Target, a phasin family protein from Ectothiorhodospiraceae: MMNSDTVNQFQSQIESTIAGPARAYASLVLDHFEQLTNLQLETVKGYTETGLKQTRAALDVKGPSDVQAYVESQQKVAKELGERVKNDVEKVTALNQTFAQNVQKVTQDSAQSVSKATQEGARKATQAAAKTQ

Starting binder, a 65-residue minibinder: SSSLEGLSSSKQRRILRAVRSAISSMISIYQRAKENGDDDEDEIFKEIAKVPNASWAEMLRIIKD

Co-folded model of the target and the binder:
Amino acid sequence: MMNSDTVNQFQSQIESTIAGPARAYASLVLDHFEQLTNLQLETVKGYTETGLKQTRAALDVKGPSDVQAYVESQQKVAKELGERVKNDVEKVTALNQTFAQNVQKVTQDSAQSVSKATQEGARKATQAAAKTQ
Amino acid sequence: SSSLEGLSSSKQRRILRAVRSAISSMISIYQRAKENGDDDEDEIFKEIAKVPNASWAEMLRIIKD
Repeated sequence: MMNSDTVNQFQSQIESTIAGPARAYASLVLDHFEQLTNLQLETVKGYTETGLKQTRAALDVKGPSDVQAYVESQQKVAKELGERVKNDVEKVTALNQTFAQNVQKVTQDSAQSVSKATQEGARKATQAAAKTQ
Repeated sequence: SSSLEGLSSSKQRRILRAVRSAISSMISIYQRAKENGDDDEDEIFKEIAKVPNASWAEMLRIIKD
């Protein structure tokens, strides 16, 4: 029968083993959110700048040659936006894959830590019981 | 030149909300096309380009409001 000190020590090891993985998961989530947020901010900045530029260009159209120049500019911008969207989707996919891999690793490391803590607790309980006898 | 500087805080927030909505729409169009196996990038980009046409008109309305 484990004594009170051994039970408390075992419980503390299990709580520490759970708290460590919880902090690791939280860190992974925050890093992932930061990377996605930075990507989104870059795209927001670029779209806003391009949109304001194209809006001002539209207001300055005064004749047929300006209309043609605006149309050509708009076509180029549309292609660049499509390529940006494609690139952003690919980056998000890669970030999600990395996040999933990191979560799996924390899960594996947590399972190993719980296994070690359980083995240590059982060994110590066996030692404590033998000394009592 | 091509920034939000000089606009009120309310206008800046409205423009950024519209921008985020437009970007989300463009991404959704691309993702749905790829999920459906559509490989015609020129056609996908044409669909994406419809978003800026409406979005930039909205930005102009906010600026002038």

The site is helical and spans two stretches of the target, Q40 to L59 and Y70 to V89. It mixes hydrophobic side chains such as V44, Y47, L81 and V85 with polar and charged ones such as T48, Q74 and K86. The binder meets it with two helices and an N-terminal loop. All structures and binding effects described here are computed, not measured. Each design mutates the best binder so far, the incumbent, and is compared with it.

## Design 1: F45I

F45I is predicted to impair binding. In the binder's second helix, F45 lies against target G82 and E83. Isoleucine keeps both and reaches K79, but binder Y30 and I48 lose target V85, and Q31 loses V89. A flat ring may seat the binder better over the glycine than a branched side chain does.

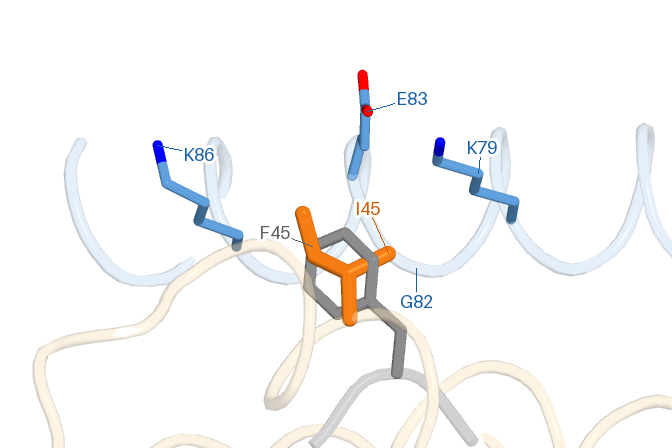
F45I beside target K79, G82, E83 and K86, with the old side chain gray, the new one orange and target residues blue. In every panel, a dashed line is a polar contact in that particular model; the text counts only contacts that most of the models share.

## Design 2: R20Q

The calculation disfavors R20Q. R20, in the first helix, only grazes target Q40 and V44, and glutamine grazes V44 alone. That small change hardly explains the result, although elsewhere the binder's loop loses target R56 and E49, and its M59 loses G51.

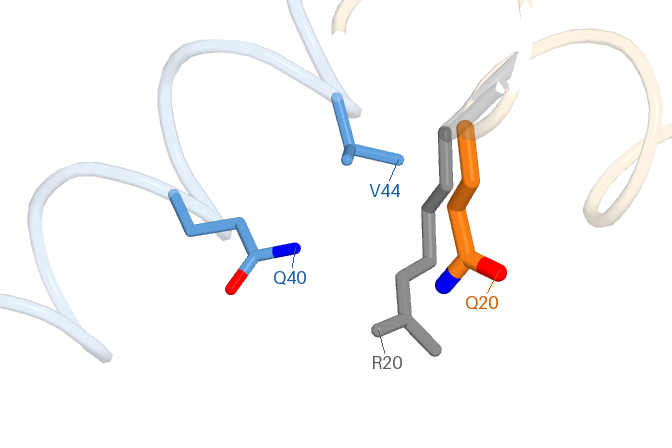
R20Q with target Q40 and V44.

## Design 3: R20L/A22P

R20L/A22P is a far poorer predicted binder, with no reliable placement on the target. In the incumbent, A22 rests against target Y47. Proline lacks the backbone NH needed for helical hydrogen bonding and may distort the first helix, but its effect cannot be separated from that of R20L.

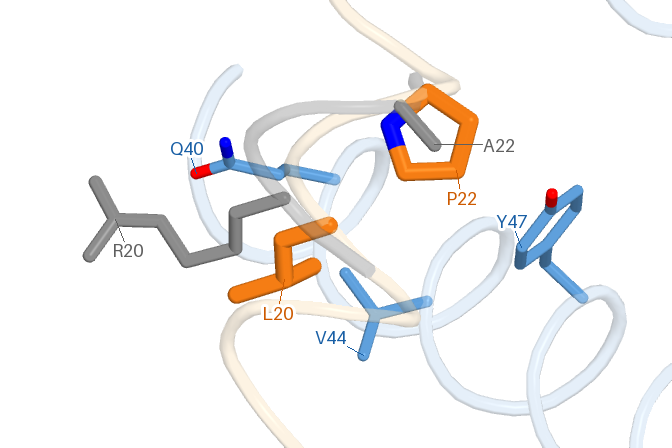
R20L/A22P overlaid on the earlier design's pose, with target Q40, V44 and Y47.

## Design 4: S55K

By the model, S55K is much less likely to bind. S55, in the second helix, hydrogen-bonds to target Y47, and the lysine variant has no dependable bound structure. A long, charged side chain probably cannot fit where serine makes this close contact.

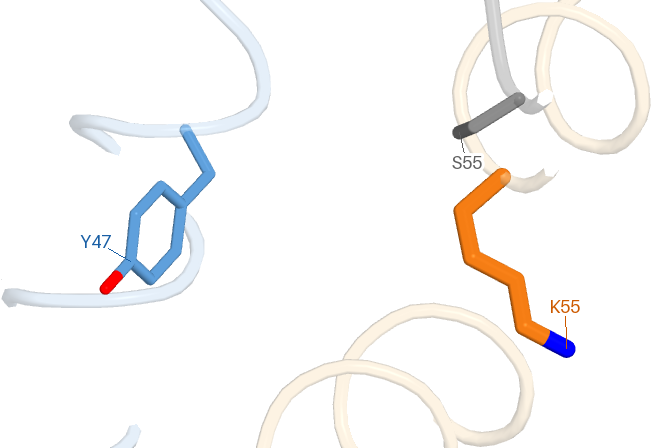
S55K with target Y47.

## Design 5: R20F/I23L

R20F/I23L underperforms by a wide margin in silico. Phenylalanine makes fuller contact with target Q40 and V44 than arginine does, and leucine keeps isoleucine's partners, T43, V44 and Y47. The binder's loop again loses target R56 and E49. These contacts do not account for so large a drop, and neither mutation is tested alone.

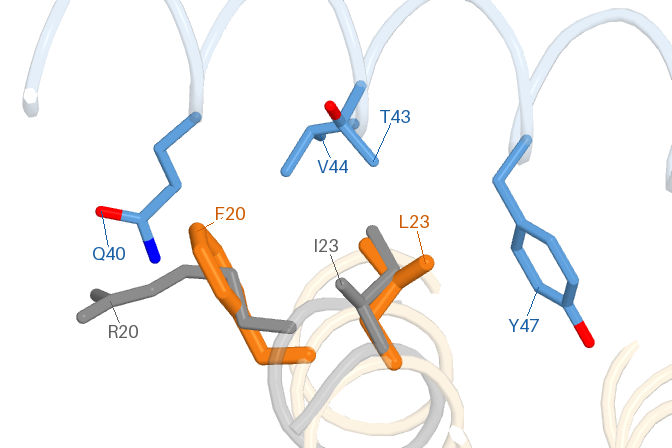
R20F/I23L with target Q40, T43, V44 and Y47.

## Design 6: V19S

V19S is predicted to improve binding. In the first helix, V19 sits against target V44 and Y47. Serine gives up V44, keeps Y47 and forms a hydrogen bond to T48. Pairing with the threonine plausibly outweighs the lost hydrophobic contact, even as binder S2 leaves target E49. This design becomes the incumbent.

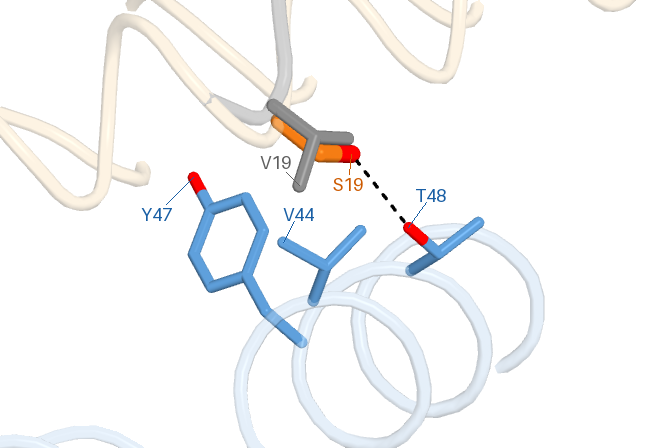
V19S with target V44, Y47 and T48.

## Design 7: M26Y/I27L

The calculation strongly disfavors M26Y/I27L and finds no trustworthy pose for it. In the incumbent, M26 spans target Y47 and V85, while I27 touches V89. A rigid tyrosine may not fit the space that flexible methionine fills, though the leucine could also contribute.

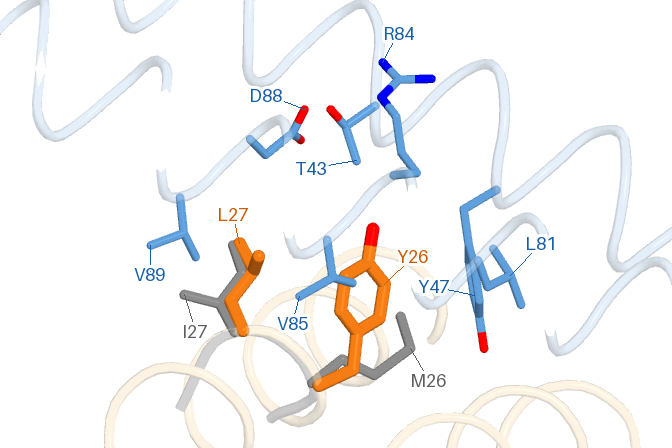
M26Y/I27L overlaid on the earlier design's pose, with target residues including Y47, V85 and V89.

## Design 8: Y30F

Y30F makes a poorer predicted binder. Both rings contact target V85, K86 and V89, and the only loss is between binder I27 and target V89. The missing hydroxyl may suit this partly charged surface, but no lost hydrogen bond explains the outcome.

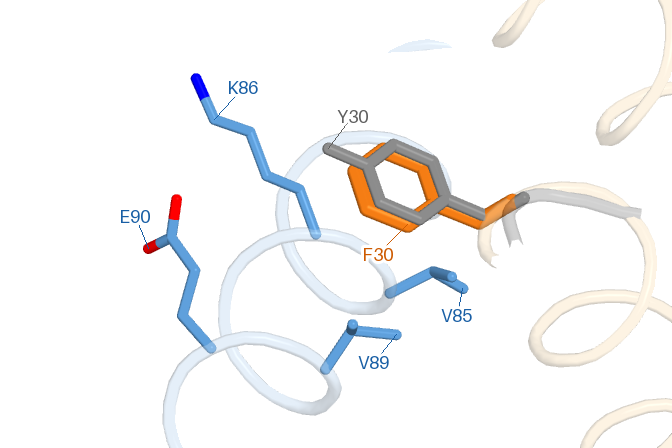
Y30F with target V85, K86, V89 and E90.

## Design 9: P52F/W56T

P52F/W56T outperforms the incumbent in silico. Previously, binder P52 touches only target L81, while W56 hydrogen-bonds to Y47 and also covers T50, G51, Q54, V77 and L81. Now F52 contacts target Y47, Q54, Q74, V77, A78 and L81, and T56 hydrogen-bonds to Q74.

In effect, the aromatic ring moves one turn along the second helix, where it appears to fill the space between the two target stretches better. Binder I15, M26 and I48 also gain target L52, L81 and G82, respectively, though Y30 loses V85. The gain belongs to the pair, and both mutations join V19S in the new incumbent.

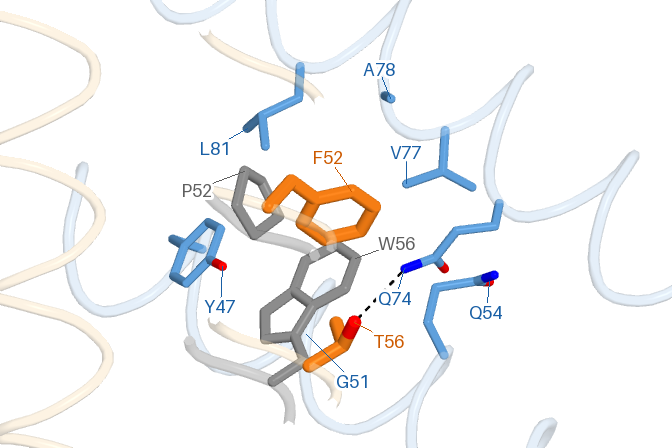
P52F/W56T with target Y47, G51, Q54, Q74, V77, A78 and L81.

## Design 10: R20A/T56F

R20A/T56F is predicted to impair binding severely, and no convincing complex emerges. Alanine shortens a side chain at the margin of the site. Phenylalanine cannot make T56's hydrogen bond to target Q74, and it may compete for space with binder F52.

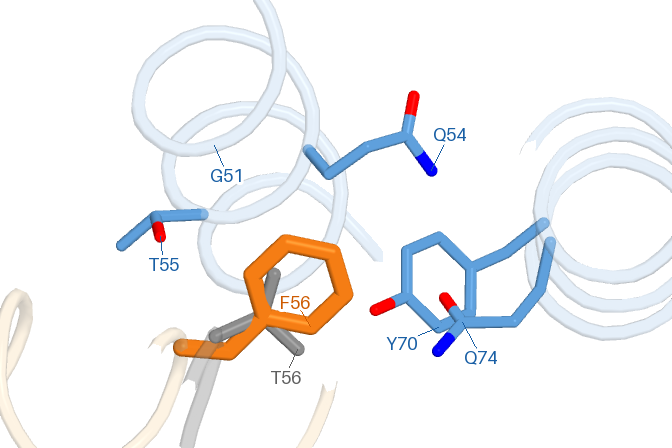
T56F with target G51, Q54, T55, Y70 and Q74.

## Design 11: E5I

E5I leaves predicted binding essentially unchanged. E5, in the loop, only brushes target R56, and isoleucine finds no lasting partner, so this position seems to contribute little. The incumbent stays.

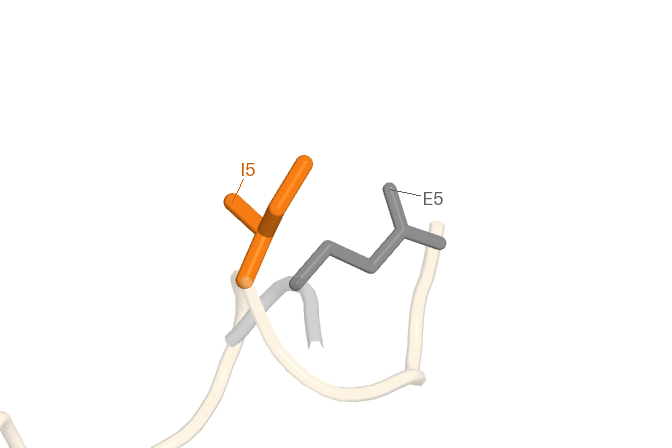
E5I, with no target residue close enough to be drawn.

## Design 12: R20A

R20A alone performs about as well as the incumbent in silico and is not adopted. Alanine contacts target V44 in place of arginine's glancing contacts with Q40 and V44. Arginine is thus dispensable in this background, which points to T56F as the main liability in design 10. It also suggests that loss of charge alone does not explain R20Q.

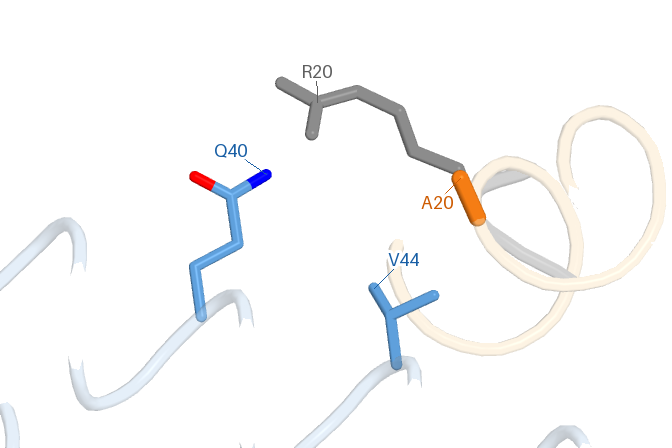
R20A with target Q40 and V44.

## Design 13: A22V/F52P

A22V/F52P is far less likely to bind, by the model, which cannot place it with confidence. Restoring proline while keeping T56 leaves neither position with a ring to cover target Y47, V77 and L81. That is a plausible cause, but valine may also crowd target Y47 where A22 fits.

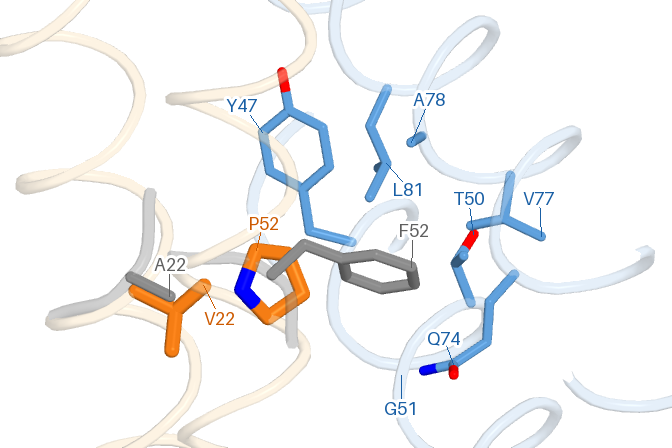
A22V/F52P overlaid on the earlier design's pose, with target residues including Y47, V77 and L81.

## Design 14: K64R

The calculation is indifferent to K64R, and the incumbent stands. At the end of the second helix, both side chains lie against target L59, presumably through the aliphatic stem they share.

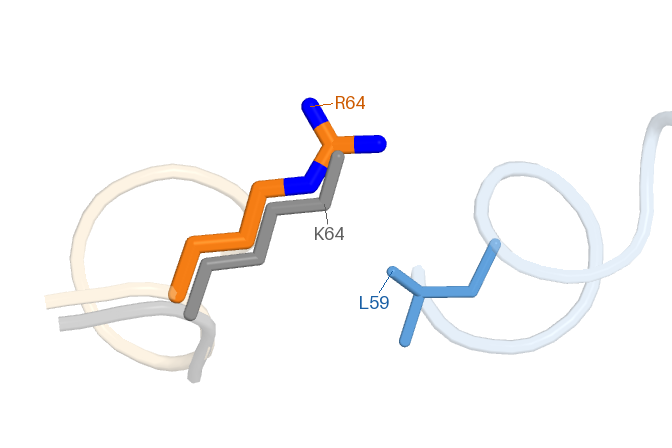
K64R with target L59.

## Design 15: Y30H/K34R

Y30H/K34R is a comparable predicted binder and is not kept. Y30 contacts target K86 and V89, whereas histidine contacts V85 and K86 and hydrogen-bonds to the G82 backbone. Neither residue at binder position 34 engages the target steadily. The new hydrogen bond may offset the loss of the salt bridge between binder E41 and target K86.

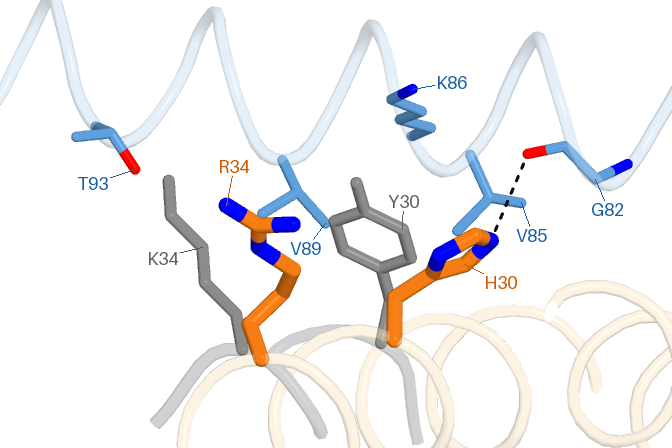
Y30H/K34R with target G82, V85, K86, V89 and T93.

## Design 16: L16V/E41M

Predicted binding stays level with L16V/E41M, so the incumbent remains. Binder L16 skims target V44 and T48, and valine skims only V44. E41 forms a salt bridge with target K86 but also sits near the like-charged E83. Methionine removes both the attraction and the repulsion, which may roughly cancel.

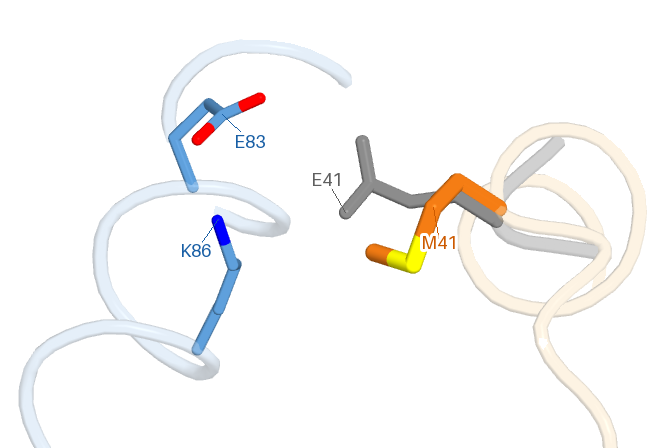
E41M with target E83 and K86.

## Final design

The best design overall is design 9, carrying V19S/P52F/W56T. It is a far better predicted binder than the starting sequence, and its interface is modelled with confidence.

Final sequence: SSSLEGLSSSKQRRILRASRSAISSMISIYQRAKENGDDDEDEIFKEIAKVFNASTAEMLRIIKD

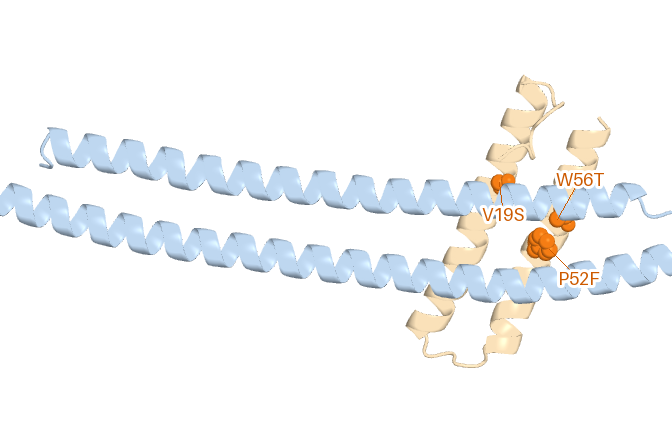
The final complex, with the target pale blue, the binder pale orange and side chains that differ from the start as orange spheres.

## What the target asks of a binder

The predictions favor a hydrophobic center with small hydrogen-bonding residues around it. One aromatic ring should cover target Y47, V77 and L81, best supplied here by F52 together with T56, which bonds to target Q74. Serines at binder positions 19 and 55 pair with target T48 and Y47. Binder A22, I23 and M26 flank that tyrosine and are best retained, although they are only mutated in pairs. Phenylalanine is preferred to isoleucine at position 45, over target G82, and position 30 appears to suit a ring with a polar group.

The calculation argues against lysine at 55 and, less conclusively, against having rings at both 52 and 56 or at neither, proline at 22 and tyrosine at 26. Position 20 accepts arginine or alanine, but the designs with glutamine, leucine or phenylalanine there fare worse. The substitutions tried at binder positions 5, 16, 34, 41 and 64 offer no predicted gain.